The target is a DUF6916 domain-containing protein from Ensifer.

Target sequence: MELLTLQNFAGCVGQAFDLSLGESTVPLTLAEASPGTTQILPGMRRAPFSLVFRSSSAIVLPQQIYRLRNASLGALEIFLVPVARDKQGIVYQAVFN

Starting nanobody, numbered sequentially along the chain: QVQLVETGGGLVQTGGSLRLSCKASGRTSDIETNGWFRQAPGKERDFVAKIIIILGITTYADSVKGRFTISRDNASNMVYLLMNNLKPEDTAVYYCAASESWSEFNNSESFFDYWGQGTQVTVSS

Computed backbone of the complex, before any changes:
């Protein structure tokens, strides 16, 4: 897959990203796509950015790389970290450098 | 429907230590985060420490890192704040706090749903 940028994900805010767990899937919603605080410098492959995904599942997934599928972007492998749980569910962050 | 009661405050000399305790009662099964805040006279209530129960992750205000330790006994619903190397600027009313949510990054008062009555800690020179 070619290198994805913030703009690719920004167009997908509000969309489902289906996370695969063997035969099961867990729907995540992309809630935010935000630029990182570091400006792009010579030698970097892309400007840094972060994504926030939300899940209504009761299960808190451990931090690791997961296979996600989104209708616009297709299949992706994303390192997700659980960063919060509230009444709407679990919040995961992905950081891209 | 959660009650929090702090104990263990008191008067202590600079360089001394205290351990605060907080007993949670009521519907404690919904609590996911415990925290400690403090309020010095004439100041806002400031974050001191928190522990995310399911992950065991602890967070501290910069002013207390290396000196204070938050811990929790899950069997008893007791939360502790061990305060070492106390300084006069640590003088404050200390409040136990709890939340039905957890967040690695949110340390604000508004994140916490339940609060104790507070216990006075006075550090003399």
């Amino acid at each position: 897959m070619e290198l994805l940028t913030l703009q690719n994900f920004a167009g997908c805010v509000g969309q489902a990203f289906d996370l695969s767990l063997g035969e099961s899937t867990v729907p995540l919603t992309l809630a935010e796509a935000s630029p990182g605080t570091t400006q792009i410098l010579p030698g970097m492959r892309r400007a840094p950015f972060s994504l926030v995904f939300r899940s209504s599942s009761a299960i808190v997934l451990p931090q690791q790389i997961y296979r996600l599928r989104n209708a616009s972007l297709g299949a992706l492998e994303i390192f997700l970290v659980p960063v919060a749980r509230d009444k709407q569910g679990i919040v995961y962050q992905a950081v891209f450098n | 429907q959660v009650q929090l009661v702090e104990t263990g405050g008191g008067l202590v000399q600079t360089g001394g230590s205290l351990r605060l305790s907080c007993k949670a009662s009521g519907r404690t099964s919904d609590i996911e985060t415990n925290g400690w805040f403090r309020q010095a006279p004439g100041k806002e209530r400031d974050f001191v420490a928190k522990i995310i129960i399911i992950l065991g992750i602890t967070t501290y205000a910069d002013s207390v890192k290396g000196r204070f330790t938050i811990s929790r006994d899950n069997a008893s619903n007791m939360v502790y704040l061990l305060m070492n190397n106390l300084k006069p600027e640590d003088t404050a009313v200390y409040y136990c706090a709890a939340s039905e949510s957890w967040s690695e990054f949110n340390n604000s008062e508004s994140f916490f749903d339940y609060w104790g009555q507070g216990t006075q800690v006075t550090v003399s020179s």

All structures and binding effects here are computed estimates, and none has been checked by experiment.

The first design puts glycine in place of Glu100, aspartate in place of Ser101 and leucine in place of Trp102 in the binder's CDR3, and predicted affinity falls relative to the start. Neither sequence can be placed reliably on the target, so contacts can't explain the loss. The starting design stays.

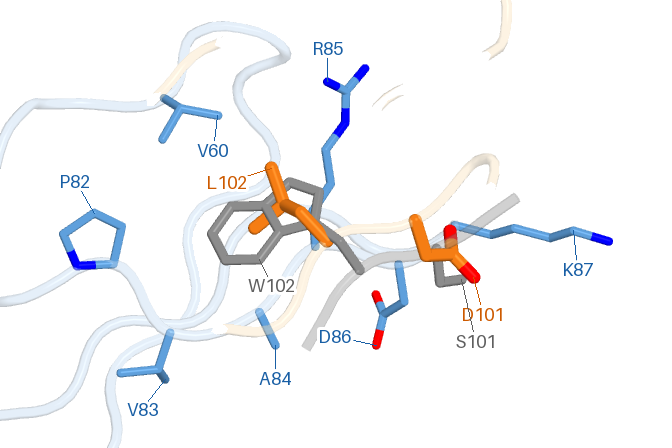
Leucine in place of Trp102 and aspartate in place of Ser101, with old side chains gray, new ones orange, and target Val60 and Pro82 through Lys87 blue. These views use one predicted model apiece and draw its polar contacts as dashes; the text follows the consensus of the predictions, so the two can differ.

Glutamine in place of Glu100 with proline in place of Glu104 also comes up as a predicted affinity loss. This removes two negative charges from CDR3 and restricts its backbone, but the binding geometry is still uncertain, and so is the cause.

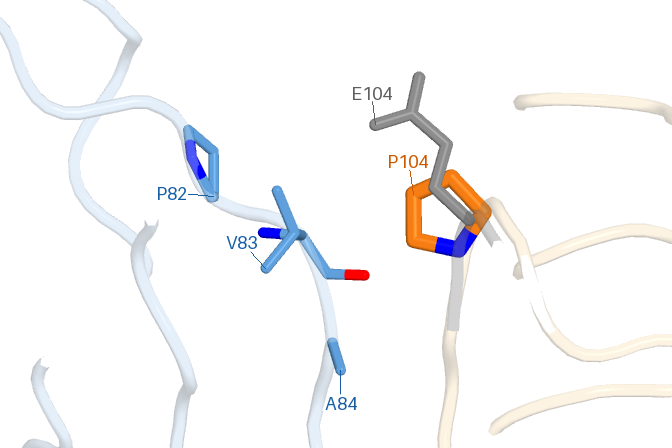
Proline in place of Glu104, with target Pro82, Val83 and Ala84.

So here's the deal with phenylalanine in place of Trp102 plus aspartate in place of Ser103: it is predicted to bind better. The complex now has a well-defined arrangement. Phe102 sits against target Val60, Val83, Ala84 and Arg85, and its backbone hydrogen-bonds to that of Arg85, while Asp103 rests on target Ala84. A phenyl ring plausibly suits this mostly nonpolar patch. Both mutations carry forward in the best design so far.

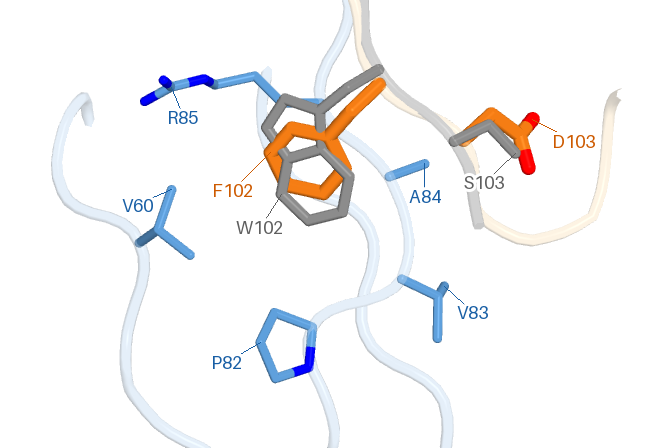
Phenylalanine in place of Trp102 and aspartate in place of Ser103, with target Val60 and Pro82 through Arg85.

Isoleucine in place of Leu55 in CDR2, proline in place of Ser101 and glutamine in place of Asp103 have a strongly unfavorable computed effect. Beforehand, Leu55 only grazes target Val60 and Pro82, Ser101 grazes target Arg85 and Asp86, and Asp103 leans on Ala84. Afterward, there is no dependable placement. Proline may distort the loop beside the backbone hydrogen bond of Phe102, though any of the three could be responsible.

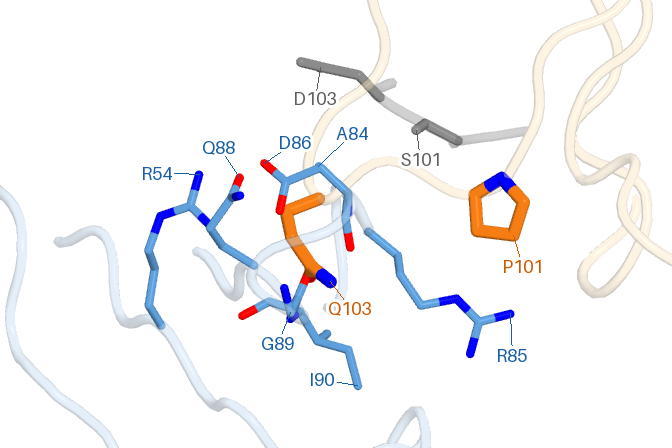
Glutamine in place of Asp103 and proline in place of Ser101, laid onto the earlier pose, with target residues including Ala84, Arg85 and Asp86.

With serine back in place of Asp103, modeled affinity drops below the best design so far. Aspartate sits firmly against target Ala84, whereas serine merely brushes Val83 and Ala84. This lone reversion shows that aspartate contributes in its own right, perhaps through that fuller contact.

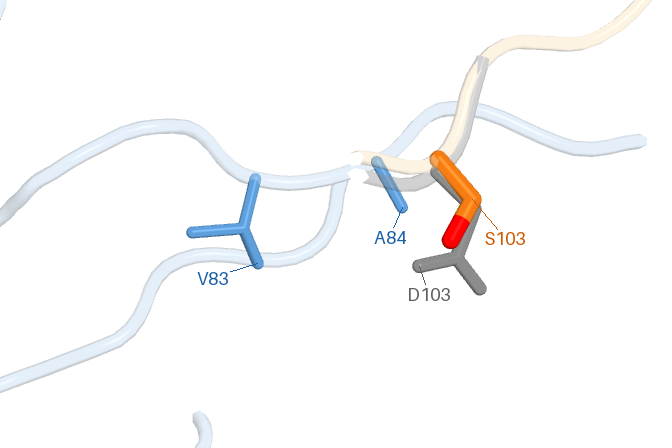
Serine in place of Asp103, with target Val83 and Ala84.

Tyrosine in place of Phe105, further along CDR3, registers as roughly no change in predicted affinity. Phenylalanine lies against target Val83 and Gln93. Tyrosine keeps the Val83 contact and hydrogen-bonds to Gln93. A new hydrogen bond often only repays the cost of taking its partners out of water, which may be the case here. Phe105 stays.

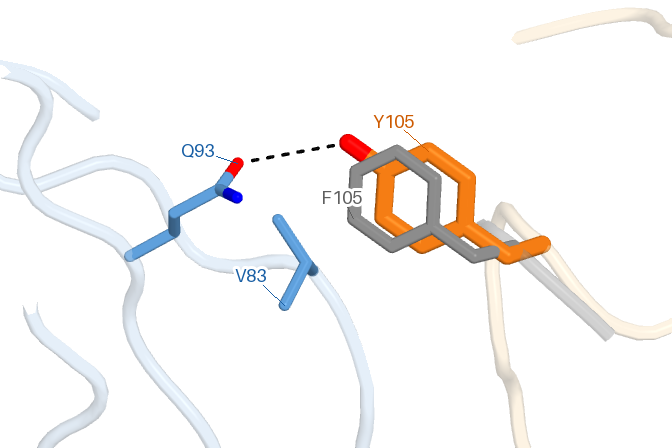
Tyrosine in place of Phe105, with target Val83 and Gln93.

Take leucine in place of Glu32 in CDR1 together with asparagine in place of Phe105, and the design is expected to bind far worse. Glu32 forms a salt bridge with target Arg85, which leucine cannot do, and asparagine has no ring to cover target Val83 and Gln93. The model no longer settles on a binding mode, and either loss could be why.

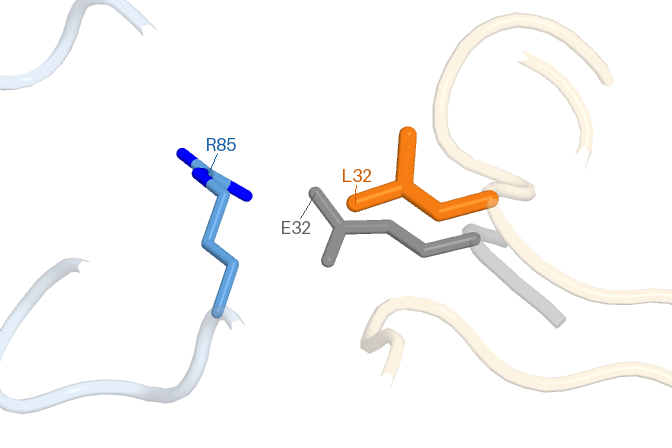
Leucine in place of Glu32, with target Arg85.

Aspartate in place of both Ser101 and Phe105 is unfavorable for predicted binding. The serine has only a glancing contact with target Arg85 and Asp86 to lose, while the phenylalanine covers Val83 and Gln93. A charge beside nonpolar Val83 could be costly, but the mutant's position is too uncertain to confirm that.

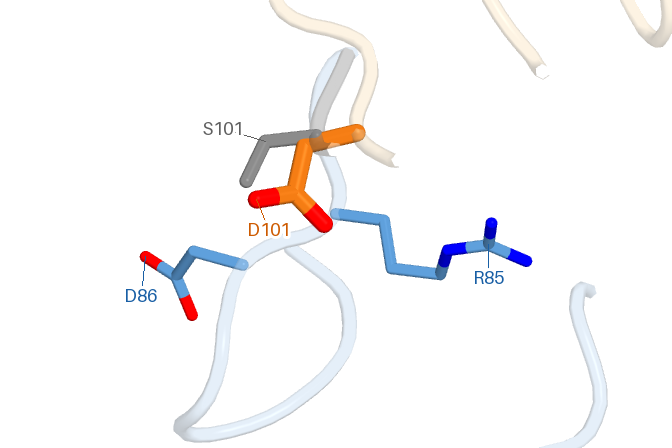
Aspartate in place of Ser101, with target Arg85 and Asp86.

Tyrosine in place of Ser101 raises computed affinity over the best design so far. Where serine hardly reaches target Arg85 and Asp86, tyrosine lies against both and extends to Lys87 in the adjoining loop. Arginine and lysine have long hydrocarbon stems beneath their charges, and these likely give the ring a useful surface. Tyr101 is kept.

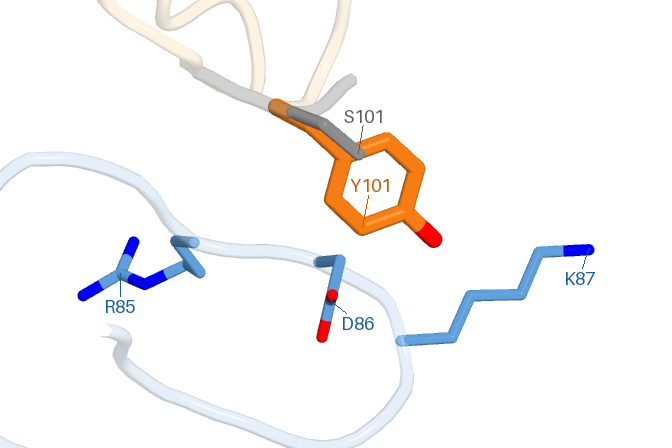
Tyrosine in place of Ser101, with target Arg85, Asp86 and Lys87.

Valine in place of Phe102, glutamate in place of Asp103 and leucine in place of Phe105 are flagged for a large predicted loss. The original residues cover target Val60 and the strand from Val83 to Arg85, and the mutant has no trustworthy fit. Trading two rings for smaller aliphatic groups may leave that surface poorly covered, though the longer acid could matter too.

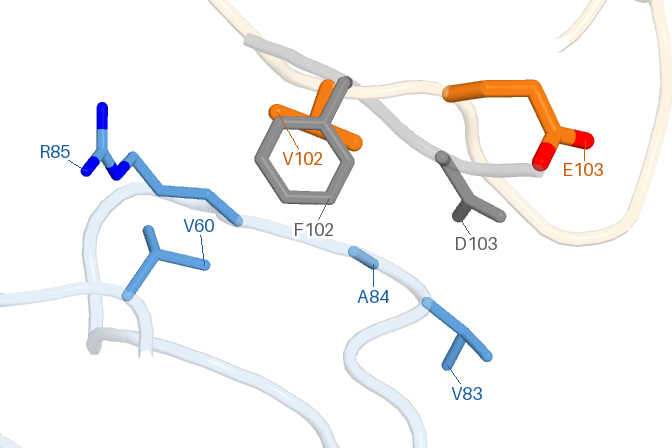
Valine in place of Phe102 and glutamate in place of Asp103, laid onto the earlier pose, with target Val60, Val83, Ala84 and Arg85.

As for aspartate in place of Tyr101 with asparagine in place of Asp103, the model has it binding worse. Asp101 still meets target Arg85 and Asp86 but no longer reaches Lys87, and Asn103 keeps the contact with Ala84. Binder Glu100 even gains a backbone hydrogen bond to target Arg85. That apparently doesn't make up for losing the ring at 101, the charge at 103, or both.

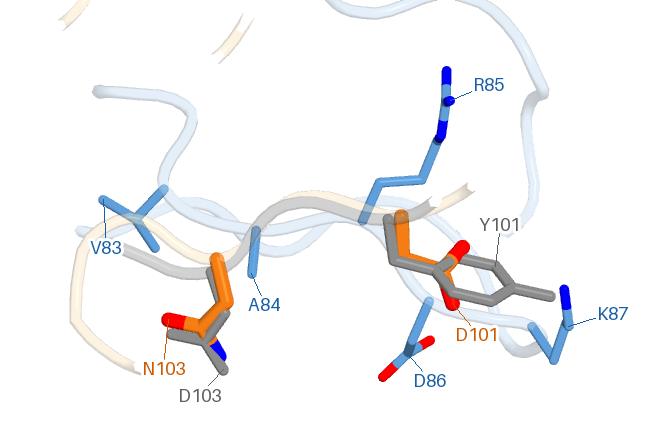
Aspartate in place of Tyr101 and asparagine in place of Asp103, with target Val83 through Lys87.

Aspartate in place of Glu32 plus tyrosine in place of Phe105 has a favorable computed effect on binding. The shorter acid keeps the salt bridge to target Arg85 while giving up glutamate's packing against it. Tyr105 stays on target Val83 and adds a hydrogen bond to Gln93. It is tempting to credit Asp32, since the tyrosine alone is about neutral, but that comparison lacks Tyr101 and the two mutations may cooperate. Both carry forward.

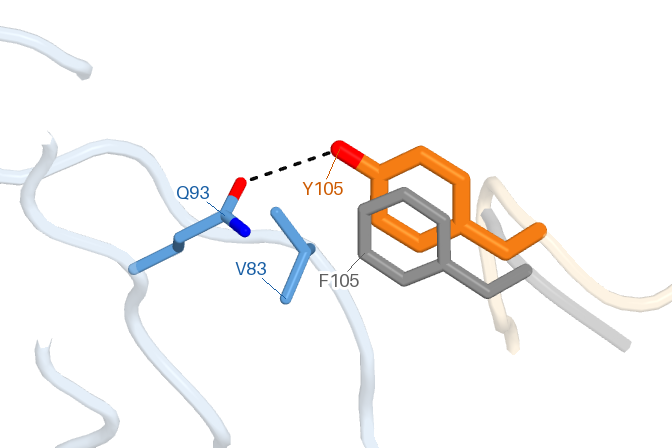
Tyrosine in place of Phe105, with target Val83 and Gln93.

With tryptophan in place of Tyr101, tyrosine in place of Phe102 and threonine in place of Tyr105, predicted affinity falls far below the best design so far. The three original rings touch target Val60, Val83 through Lys87, and Gln93, and no convincing complex emerges with their replacements. Extra bulk at 101, a hydroxyl in the nonpolar patch at 102 and the missing ring at 105 are all candidate causes.

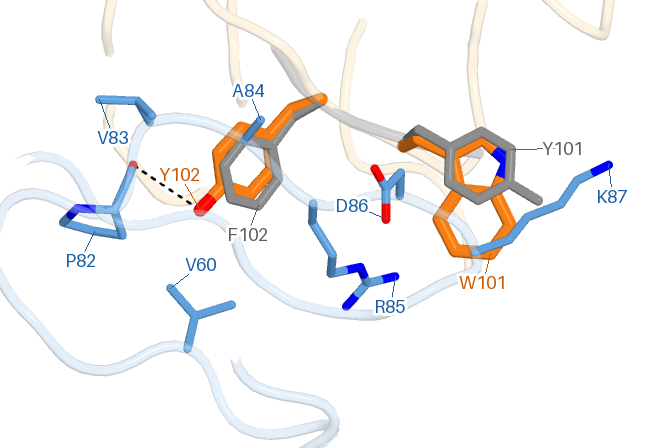
Tyrosine in place of Phe102 and tryptophan in place of Tyr101, with target Val60 and Pro82 through Lys87.

Methionine in place of Leu55 with serine in place of Asp103 comes up as a large loss in modeled affinity. Methionine sits on target Pro82 as leucine does, while serine again trades solid contact with Ala84 for a light touch on Val83 and Ala84. That agrees with the earlier serine reversion, although the contacts don't explain why this drop is larger.

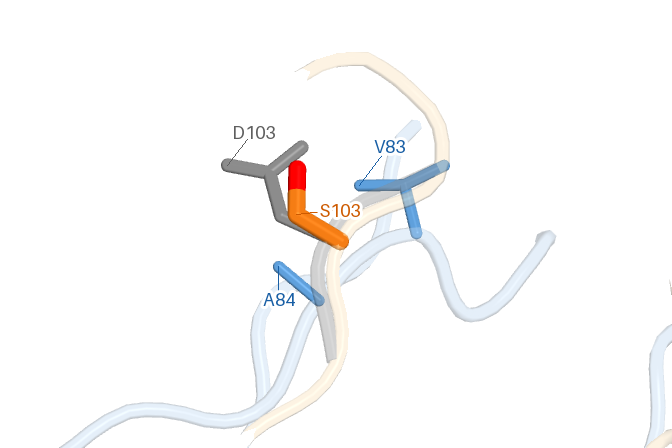
Serine in place of Asp103, with target Val83 and Ala84.

Here's how it goes with phenylalanine in place of Leu55 and arginine in place of Ile57 in CDR2, plus tyrosine in place of Glu104 in CDR3: the design is predicted to bind better. Phe55 covers target Val60 as well as Pro82. Tyr104 preserves the backbone hydrogen bond that glutamate makes with target Val83, and adds packing along Val81, Pro82 and Val83. Binder Tyr105 also settles against target Gln93.

Position 57 has no consistent target contact either way. The likeliest reading is that the two new rings bury more nonpolar surface, but no mutation is tested alone. All three are kept.

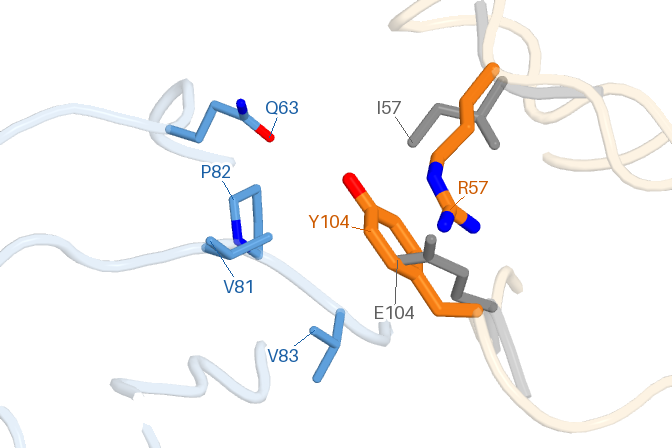
Tyrosine in place of Glu104 and arginine in place of Ile57, with target Gln63, Val81, Pro82 and Val83.

Tyrosine in place of Asp32 and glutamate in place of Asp103 are strongly unfavorable for predicted binding. Tyrosine cannot supply the salt bridge to target Arg85, and glutamate may be too long for the spot aspartate occupies on Ala84. Both are inferences from the old contacts, since the mutant can't be positioned with confidence.

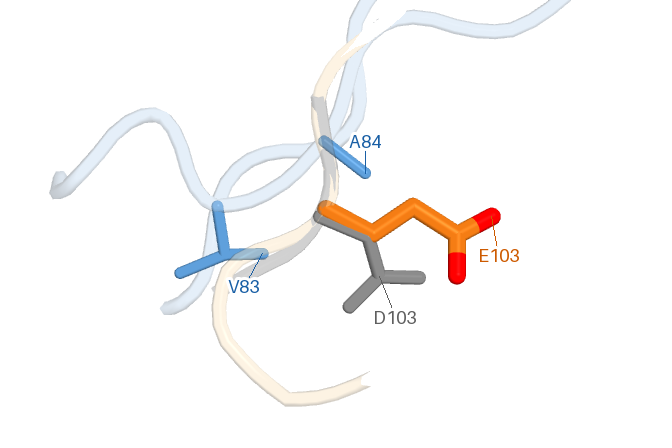
Glutamate in place of Asp103, with target Val83 and Ala84.

Methionine in place of Asp32, on its own, lowers expected affinity relative to the best design so far. Methionine lies against target Arg85, but the salt bridge is gone. This suggests that touching the arginine is worth less here than pairing with its charge.

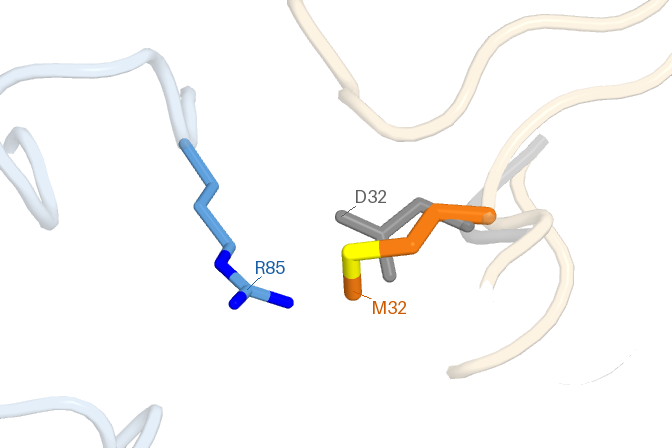
Methionine in place of Asp32, with target Arg85.

Asparagine in place of Phe102 is flagged for a large computed affinity loss. Phenylalanine spans target Val60, Val83, Ala84 and Arg85, and this one change leaves the binder without a well-defined placement. Asparagine could in principle make the same backbone hydrogen bond to Arg85, so the ring's nonpolar packing is probably what holds the loop there.

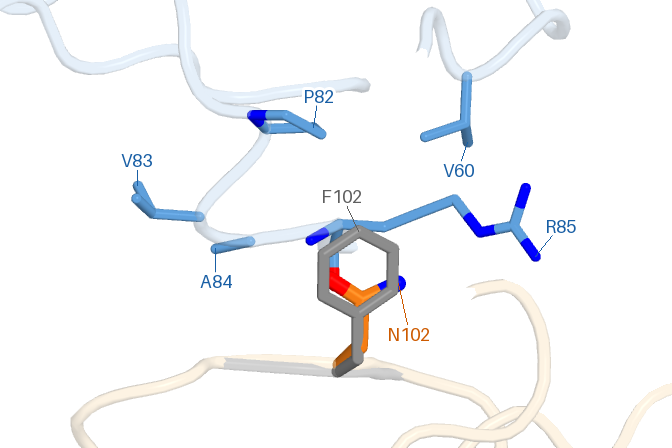
Asparagine in place of Phe102, laid onto the earlier pose, with target Val60 and Pro82 through Arg85.

Put methionine in place of Asp103 and tryptophan in place of Tyr104, and the design is predicted to bind far worse. Methionine still rests on target Ala84. Tryptophan keeps the contacts with target Val81 and Val83, including the backbone pairing, and exchanges packing on Pro82 for a hydrogen bond to its backbone. Such modest contact changes don't account for the size of the loss.

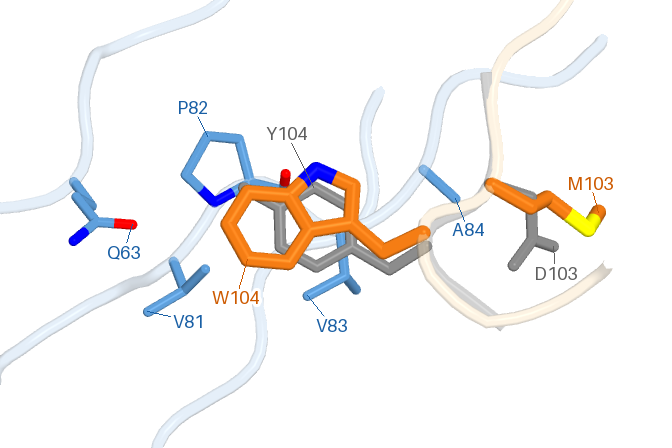
Tryptophan in place of Tyr104 and methionine in place of Asp103, with target Gln63 and Val81 through Ala84.

The best design overall carries Asp32, Phe55, Arg57, Tyr101, Phe102, Asp103, Tyr104 and Tyr105. It is predicted to bind far better than the start, with a confidently modeled interface.

Its sequence: QVQLVETGGGLVQTGGSLRLSCKASGRTSDIDTNGWFRQAPGKERDFVAKIIIIFGRTTYADSVKGRFTISRDNASNMVYLLMNNLKPEDTAVYYCAASEYFDYYNNSESFFDYWGQGTQVTVSS

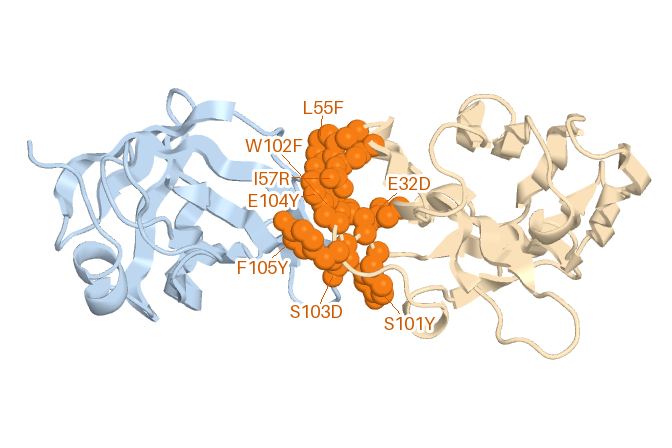
The whole final complex, with the target pale blue, the binder pale orange and the side chains that differ from the start as orange spheres.

What the predictions favor against this target is an aromatic-rich CDR3 lying along the strand from Val81 to Asp86, with backbone hydrogen bonds from binder positions 102 and 104 to target Arg85 and Val83. Single mutations support phenylalanine at 102 for the patch around target Val60 and Val83, tyrosine at 101 along Arg85 to Lys87, and aspartate at 103 against Ala84. They also support an acid at binder position 32 to pair with Arg85.

The other preferences rest on combined changes or on the final model. Binder Tyr104 covers target Val81 to Val83, and Phe55 covers Pro82 and joins the unchanged binder Ile54 on Val60. At binder position 105, either phenylalanine or tyrosine suits target Val83 and Gln93.

The predictions argue against a small polar residue at 102, serine at 103 and losing the charge at 32. Every design that removes the ring at 105 or puts another residue in place of Asp103 also fares worse, though mostly alongside other mutations. Nor is bulk a safe bet by itself, since tryptophan at 101 or 104 appears only in designs predicted to bind far worse.